The target is the DUF5071 domain-containing protein from Butyrivibrio fibrisolvens.

Target sequence: MSTKTNQNSNKNSAAGLLALVPKNKFDDRNLDKINVLSDSEMQVIMKDLLEWTKDINWPIALPIINILSKRENIVIPYLKEVFKSQDWEWETWILKYLVSGFTNESINKIKKELKEIVYMDIVDDDFVELQALIRELYIK

Starting nanobody, residues numbered sequentially along the chain: QVQLVESGGGLVRTGGSLRLSCAASGSGSSILAMKWYRQAPGLQREWIATIIHPELITYASSVEGRFTGSRENEETVYLYLNNLEPEDTAVYYCEVRTLRGFASYWGQGTQVTVSS

Predicted starting complex, target first:
Amino acid sequence: MSTKTNQNSNKNSAAGLLALVPKNKFDDRNLDKINVLSDSEMQVIMKDLLEWTKDINWPIALPIINILSKRENIVIPYLKEVFKSQDWEWETWILKYLVSGFTNESINKIKKELKEIVYMDIVDDDFVELQALIRELYIK
Amino acid sequence: QVQLVESGGGLVRTGGSLRLSCAASGSGSSILAMKWYRQAPGLQREWIATIIHPELITYASSVEGRFTGSRENEETVYLYLNNLEPEDTAVYYCEVRTLRGFASYWGQGTQVTVSS
Repeated sequence: MSTKTNQNSNKNSAAGLLALVPKNKFDDRNLDKINVLSDSEMQVIMKDLLEWTKDINWPIALPIINILSKRENIVIPYLKEVFKSQDWEWETWILKYLVSGFTNESINKIKKELKEIVYMDIVDDDFVELQALIRELYIK
Repeated sequence: QVQLVESGGGLVRTGGSLRLSCAASGSGSSILAMKWYRQAPGLQREWIATIIHPELITYASSVEGRFTGSRENEETVYLYLNNLEPEDTAVYYCEVRTLRGFASYWGQGTQVTVSS
């Protein structure tokens, strides 16, 4: 009898939080539960959530971005790692669809990482496009 | 440079509805995000909604379920205000973020007044 109650309480454990992460690019079943997590709970699965934004064309990508857009203060540390990933399409999508809605104060916290991208050697057409986008940010 | 014109404000009774619009022109740069704010007398400006893409619209909890945003095109957004209450009385402002400089531009605002 009591074991069923204990299984429900495990939703706030690390394993319970990881179980909320989408299982495939169409899995939107837990988005409402993710949206109401506390900041500390969301940070446990932040890296996993961000992985689902790597391709803007995935049906789950924009819904995840919507959720993260309300939490810019806790997302910023993880975006610094995105901007070091060398996944140029992912960085472009994050810049255009998530960061573009942030406050200037929040954007300033990642400018160092963005500047470093501009000075890297070019090996990919997508990288050239990202560098051009970032350079545009500094033209007034 | 960028000119923003908000419109659609007015006087409405409690429970009424309005449609606000924001039209941007003269930017010369891609418009990445359009946002709605409001400011009631004596209060700080409050974020209401962010509209980046027709399928990427976020709302403040204070208005979720009552207000609906939409993006007609890259330069025009709407905000549908439903089930209005006297607490919604404010000047509503549009903000645009352009790609160039990640610069923000503000409109003049449109007054919404909700009477009991």

The structures and contacts below were all modelled, and whether a swap helped, hurt or left binding alone was also judged by computation, not by measurement.

## Design 1: H53->I

The first swap was made on the starting nanobody, which served as the first running best. Binder residue H53, in CDR2, packed against the target's Y97. Computationally, the binder carrying H53->I bound far more favorably than the running best, so I53 was carried forward. I53 still packed on Y97. Isoleucine is more hydrophobic than histidine, which probably suits the face of an aromatic residue better.

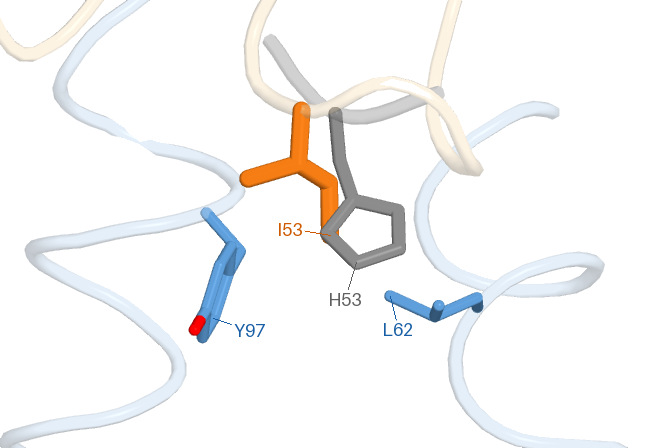
Close-up of H53->I, with the old side chain in gray, the new one in orange and the target's L62 and Y97 in blue. These views use one predicted model apiece and draw its polar contacts as dashes; a bond that most other predictions lack is treated as absent in the text.

## Design 2: S104->G

S104 sits in CDR3, where its side chain hydrogen-bonded to the target's N104. The swap removed that side chain. Against the target, the S104->G variant was predicted to perform far worse than the running best, and S104 was kept. The model offered no pose for G104 that could be trusted. Glycine has no hydroxyl to replace the lost hydrogen bond, which is a likely part of the cause.

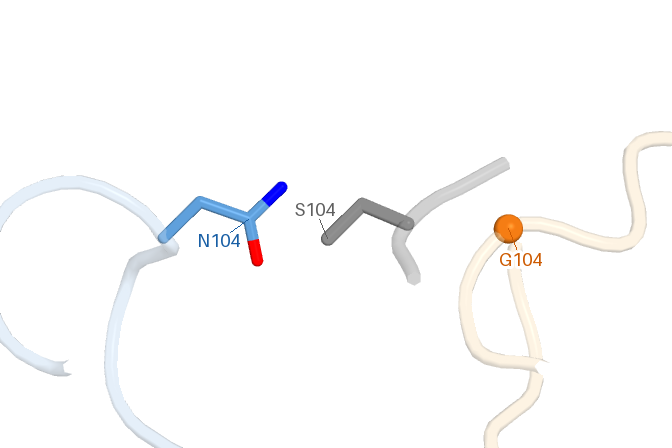
Close-up of S104->G beside the target's N104.

## Design 3: I57->V + R100->W

Two binder residues changed together. I57, in CDR2, made a hydrogen bond through its backbone to the target's N66. R100, in CDR3, formed a salt bridge with the target's E136 and packed on I139. The I57->V + R100->W variant showed greatly reduced predicted binding to the target, and neither swap was kept. V57 was left with only a marginal contact to N66, while W100 packed on A132 instead. Tryptophan carries no charge to pair with E136, which may have mattered, but the two swaps cannot be separated.

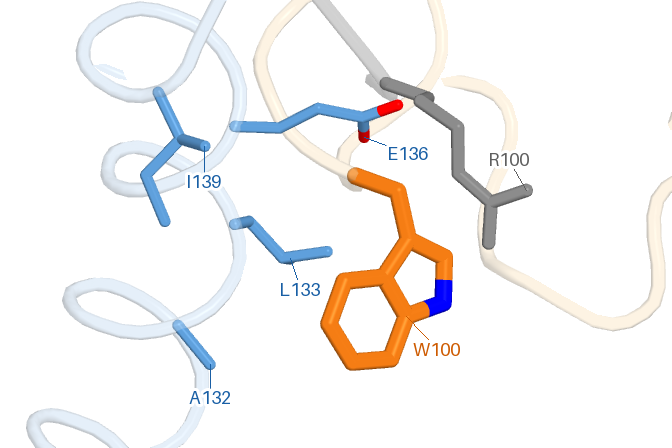
Close-up of R100->W with the target's A132, L133, E136 and I139.

## Design 4: L99->H

L99, in CDR3, packed on the target's L133 and E136. Computationally, the binder carrying L99->H bound far less favorably than the running best, so L99 stayed. H99 still met E136 but lost L133. Contacts elsewhere went too: the backbone hydrogen bond from Y59 to the target's K70, and the packing of R97 and F102 on S100. A polar ring is probably a poorer partner than leucine for the hydrophobic L133.

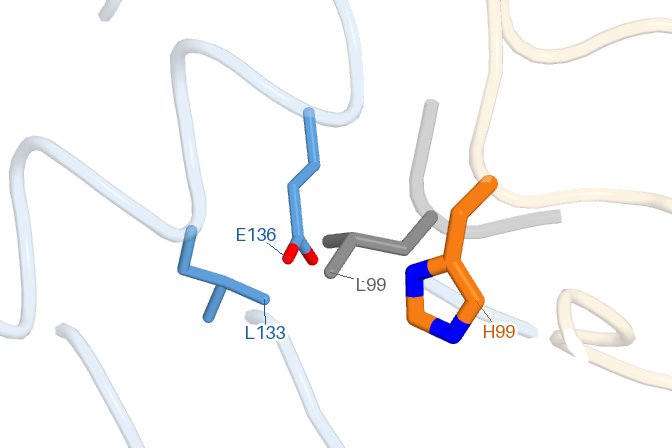
Close-up of L99->H with the target's L133 and E136.

## Design 5: I52->R

I52 is a CDR2 residue that packed on the target's Y97, as its neighbor I53 did. The swap put a long, positively charged side chain in its place. Against the target, the I52->R variant was predicted to perform far worse than the running best, and I52 was retained. No reliable placement emerged for R52. A likely reason is that a charged group is costly to bury where a hydrophobic one had rested on an aromatic ring.

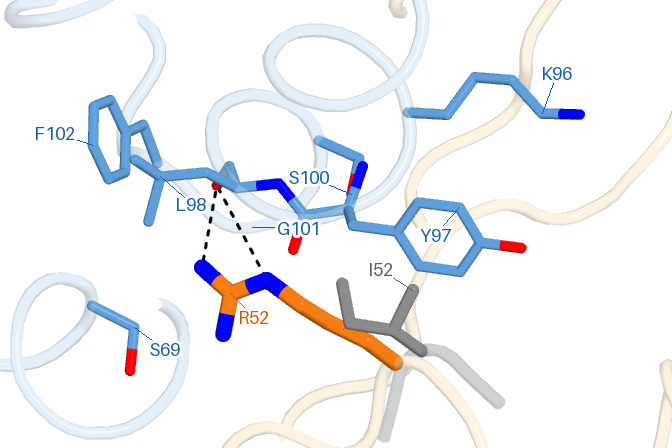
Close-up of I52->R with the target's S69, K96, Y97, L98, S100, G101 and F102.

## Design 6: A33->T

A33, in CDR1, packed its small side chain on the target's S100. The A33->T variant showed greatly reduced predicted binding to the target, and A33 was kept. T33 held on to S100, so its own contact does not explain the drop. The losses lay elsewhere: the backbone hydrogen bond from Y59 to K70, the packing of R97 on S100 and that of F102 on V99. Why this swap would disturb them is not clear from the model.

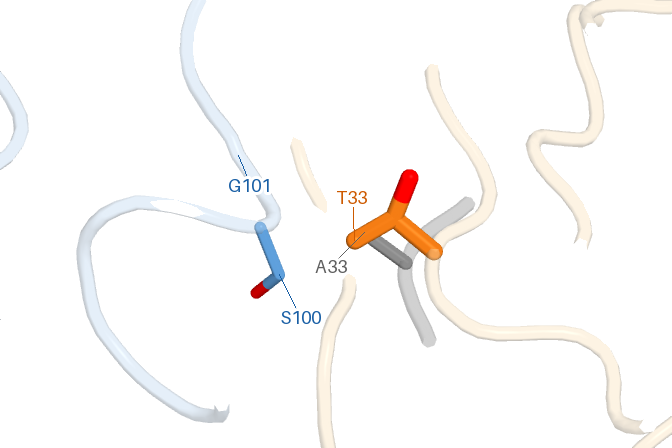
Close-up of A33->T with the target's S100 and G101.

## Design 7: R97->T

R97, in CDR3, was among the best-connected residues of the binder. Its side chain hydrogen-bonded to the backbone of the target's S100 and F102 and to N104, and it also packed on S100. Computationally, the binder carrying R97->T bound far less favorably than the running best, and R97 remained. T97 had no dependable position in the model. Threonine is much shorter and uncharged, so it probably could not replace that set of hydrogen bonds.

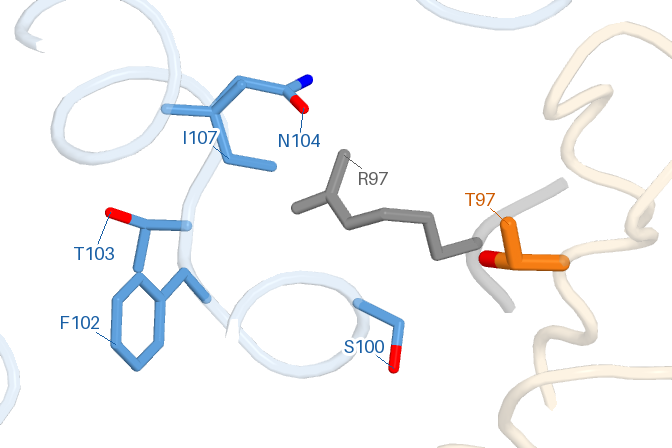
Close-up of R97->T with the target's S100, F102, T103, N104 and I107.

## Design 8: G101->R

G101, in CDR3, has no side chain and touched the target through a backbone-to-backbone hydrogen bond with E136. Against the target, the G101->R variant was predicted to perform about on par with the running best, and G101 was kept. R101 preserved the backbone bond, and its side chain added a hydrogen bond to the backbone of the target's I139. The extra contact brought no clear predicted gain; perhaps the cost of ordering a long, flexible side chain offset it.

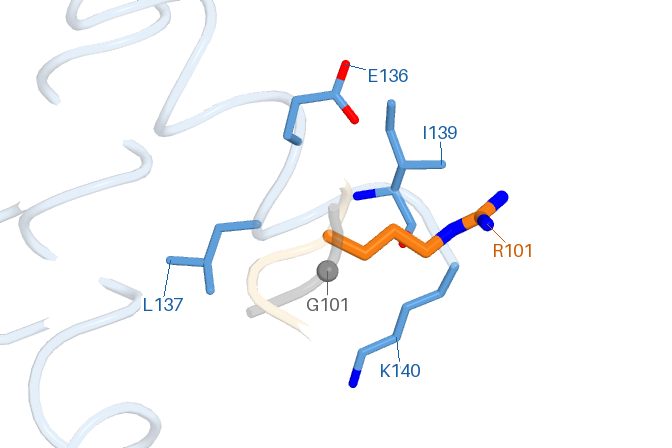
Close-up of G101->R with the target's E136, L137, I139 and K140.

## Design 9: L56->I + F102->Q

This design changed two hydrophobic binder residues. L56, in CDR2, packed on the target's I65, N66 and Y97. F102, in CDR3, packed on V99, S100, I107 and L137. The L56->I + F102->Q variant showed greatly reduced predicted binding to the target, and both original residues stayed. Neither I56 nor Q102 could be placed with confidence. Glutamine is polar and a poor match for a hydrophobic pocket, so F102->Q may have done much of the harm, but the pair does not isolate it.

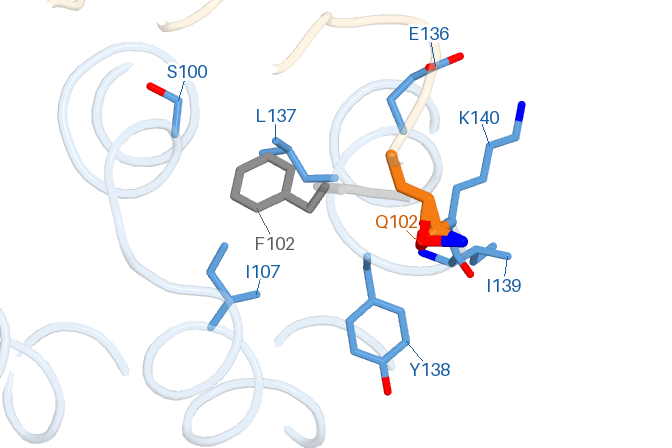
Close-up of F102->Q with the target's S100, I107, E136, L137, Y138, I139 and K140.

## Design 10: A33->N + A103->R

A33 packed on the target's S100, while A103, in CDR3, had no steady contact with the target. Computationally, the binder carrying A33->N + A103->R bound more favorably than the running best, and both swaps were carried forward. The side chain of N33 hydrogen-bonded to the backbone of S100, and that of R103 to the backbone of K140. F102 also gained packing on E136. In exchange, L32 and R97 no longer packed on S100, nor L99 on L133. The new polar contacts probably outweighed those losses, though the share owed to each swap is unknown.

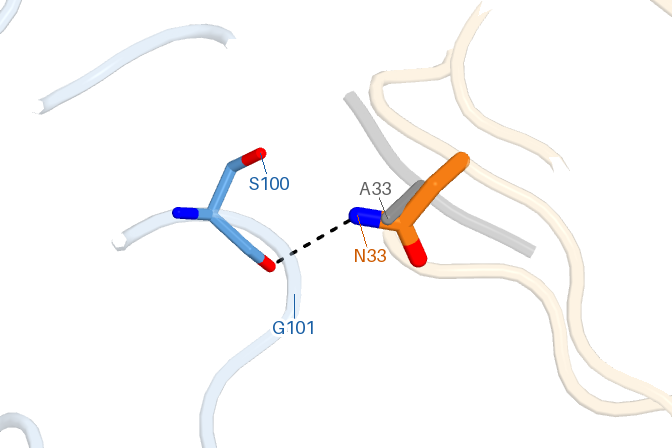
Close-up of A33->N with the target's S100 and G101.

## Design 11: T58->A + L99->I

T58, in CDR2, hydrogen-bonded to the target's S69 and packed on K70. L99 now packed on E136 alone. Against the target, the T58->A + L99->I variant was predicted to perform far worse than the running best, and T58 and L99 were both kept. The model gave no trustworthy position for either new residue. Alanine lacks the hydroxyl needed for the bond to S69, a plausible loss, but the change at L99 may have contributed as much.

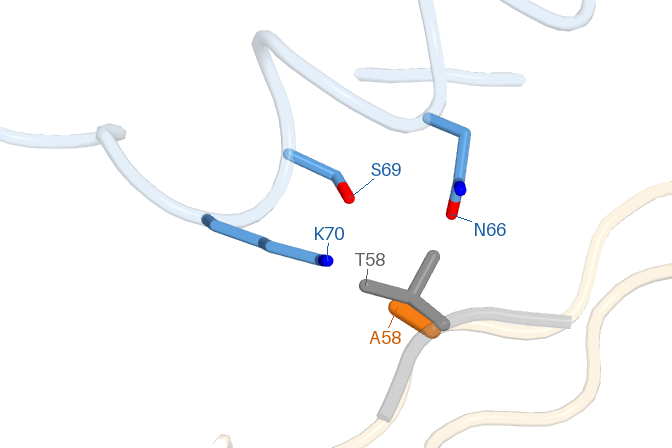
Close-up of T58->A with the target's N66, S69 and K70.

## Design 12: I53->F

The swap returned to position 53, where I53 packed on the target's Y97, and tried an aromatic side chain there. The I53->F variant showed greatly reduced predicted binding to the target, and I53 was retained. F53 settled into no believable pose. Phenylalanine is hydrophobic too, so hydrophobicity alone does not seem to be enough here; its larger, flat ring may simply fit less well than isoleucine.

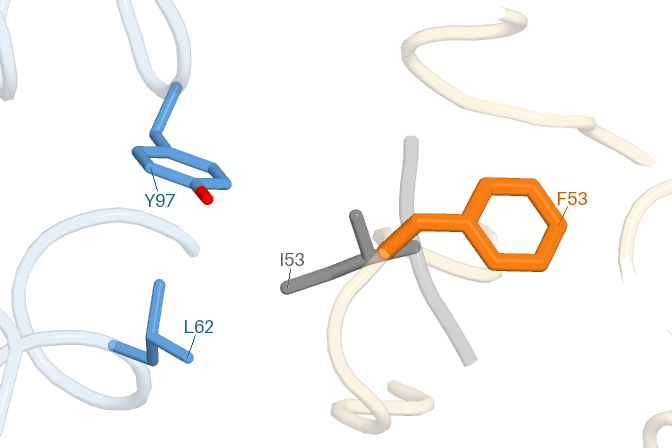
Close-up of I53->F with the target's L62 and Y97.

## Design 13: S104->T

In the running best, S104 no longer held a steady contact with the target. The swap kept the hydroxyl and added a methyl group. Computationally, the binder carrying S104->T bound more favorably than the running best, and T104 was carried forward. It only grazed the target's N104, so the contacts do not really explain the gain.

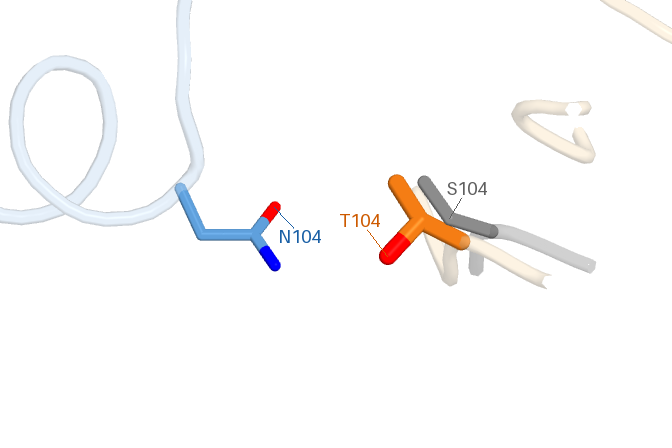
Close-up of S104->T beside the target's N104.

## Design 14: I52->L + G101->A

I52 packed on the target's Y97, and G101 shared its backbone-to-backbone hydrogen bond with E136. Against the target, the I52->L + G101->A variant was predicted to perform far worse than the running best, so I52 and G101 both stayed. Neither L52 nor A101 had a pose worth reading. Leucine is as hydrophobic as isoleucine but differently shaped, which may matter against Y97, yet the pair leaves the cause open.

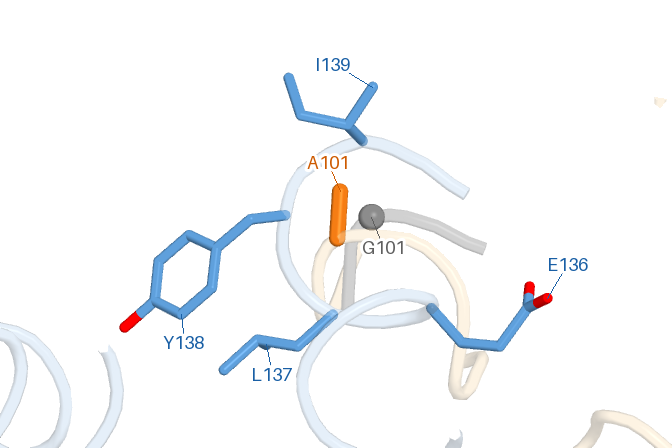
Close-up of G101->A with the target's E136, L137, Y138 and I139.

## Design 15: M34->F

M34 lies in CDR1 and made no steady contact with the target. The M34->F variant showed essentially unchanged predicted binding to the target, and M34 was kept. F34 made no steady contact either, which fits the flat result.

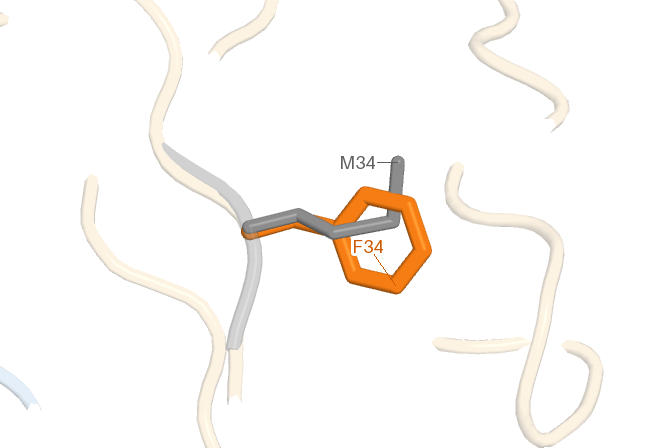
Close-up of M34->F, where no target residue is close enough to be drawn.

## Design 16: L56->K

L56 packed on the target's I65, N66 and Y97, and this time it was changed alone. Computationally, the binder carrying L56->K bound far less favorably than the running best, and L56 remained. K56 found no convincing position. A positive charge is probably a poor substitute for leucine beside I65 and Y97.

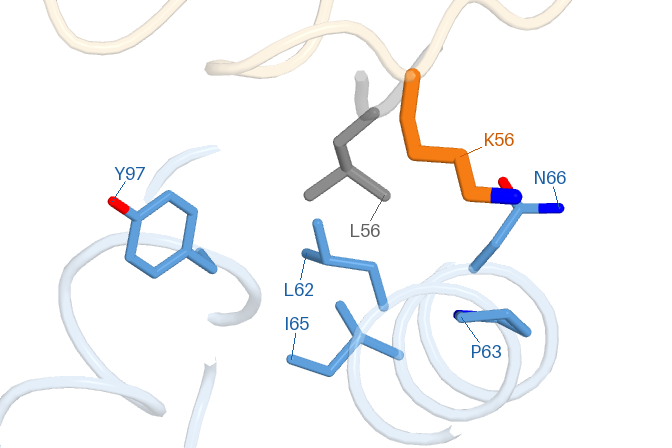
Close-up of L56->K with the target's L62, P63, I65, N66 and Y97.

## Design 17: I53->H

This swap put the starting residue back at position 53, where I53 packed on the target's Y97. Against the target, the I53->H variant was predicted to perform far worse than the running best, and I53 was kept. H53 had no secure pose this time. The result agrees with the first design: the more polar histidine seems to suit this spot less well than isoleucine.

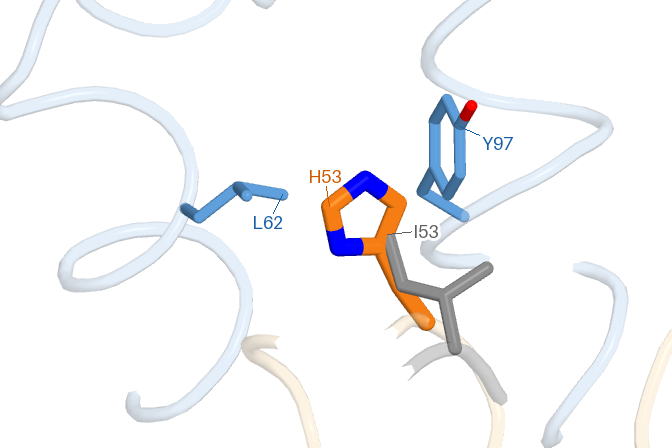
Close-up of I53->H with the target's L62 and Y97.

## Design 18: L56->Y + L99->Y

Both leucines became tyrosine. L56 packed on the target's I65, N66 and Y97, and L99 on E136. The L56->Y + L99->Y variant showed greatly reduced predicted binding to the target, and neither swap was kept. Neither tyrosine could be placed reliably. Tyrosine is bulkier than leucine and carries a polar hydroxyl, which may suit one or both sites poorly; the pair cannot say which.

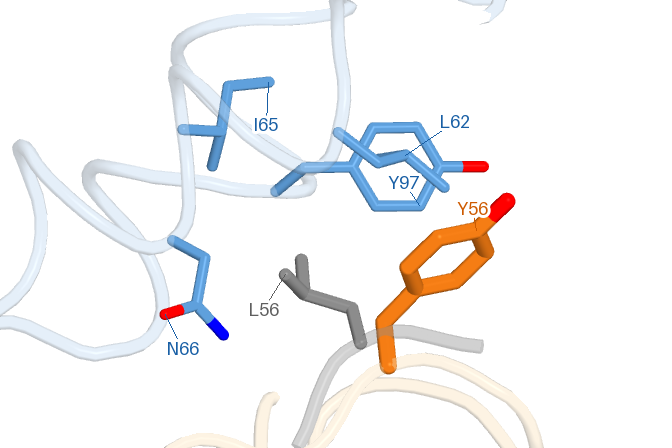
Close-up of L56->Y, with the variant laid onto the earlier design's pose, near the target's L62, I65, N66 and Y97.

## The best design

The overall best was the design reached with S104->T. It carries H53->I, A33->N, A103->R and S104->T, and its predicted binding is far better than that of the starting nanobody.

Final sequence: QVQLVESGGGLVRTGGSLRLSCAASGSGSSILNMKWYRQAPGLQREWIATIIIPELITYASSVEGRFTGSRENEETVYLYLNNLEPEDTAVYYCEVRTLRGFRTYWGQGTQVTVSS

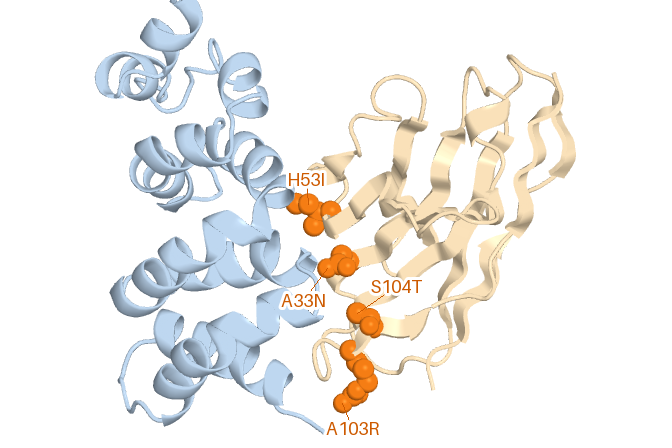
The whole final complex, with the target in pale blue, the binder in pale orange and the side chains that differ from the start shown as orange spheres.

## What this target wants from a binder

The predictions favor a hydrophobic CDR2 patch against the target's Y97, I65 and N66. Isoleucine at 53 did better than histidine in both directions and better than phenylalanine. Position 52 favored isoleucine over arginine, and position 56 leucine over lysine. Other hydrophobic choices at 52 and 56 failed only in pairs, so their own effects stay uncertain.

In CDR3, R97 looks central: its side chain reaches the backbone of S100 and F102 as well as N104, and threonine was no substitute. Leucine at 99 was favored over histidine, and F102 fills a largely hydrophobic site, although its one replacement was tested alongside another swap. Position 104 favored threonine, then serine, with glycine far behind. G101 tolerated arginine without gain.

Polar side chains paid off where they could meet exposed backbone. N33 and R103 did so at the two ends of the site, but they arrived together, and threonine at 33 fared badly. K35 makes a similar bond to the backbone of G101 and was never varied.

What the predictions advise against is charge or added polarity in the patch around Y97, and shortening R97. Position 34, away from the target, offered little to gain.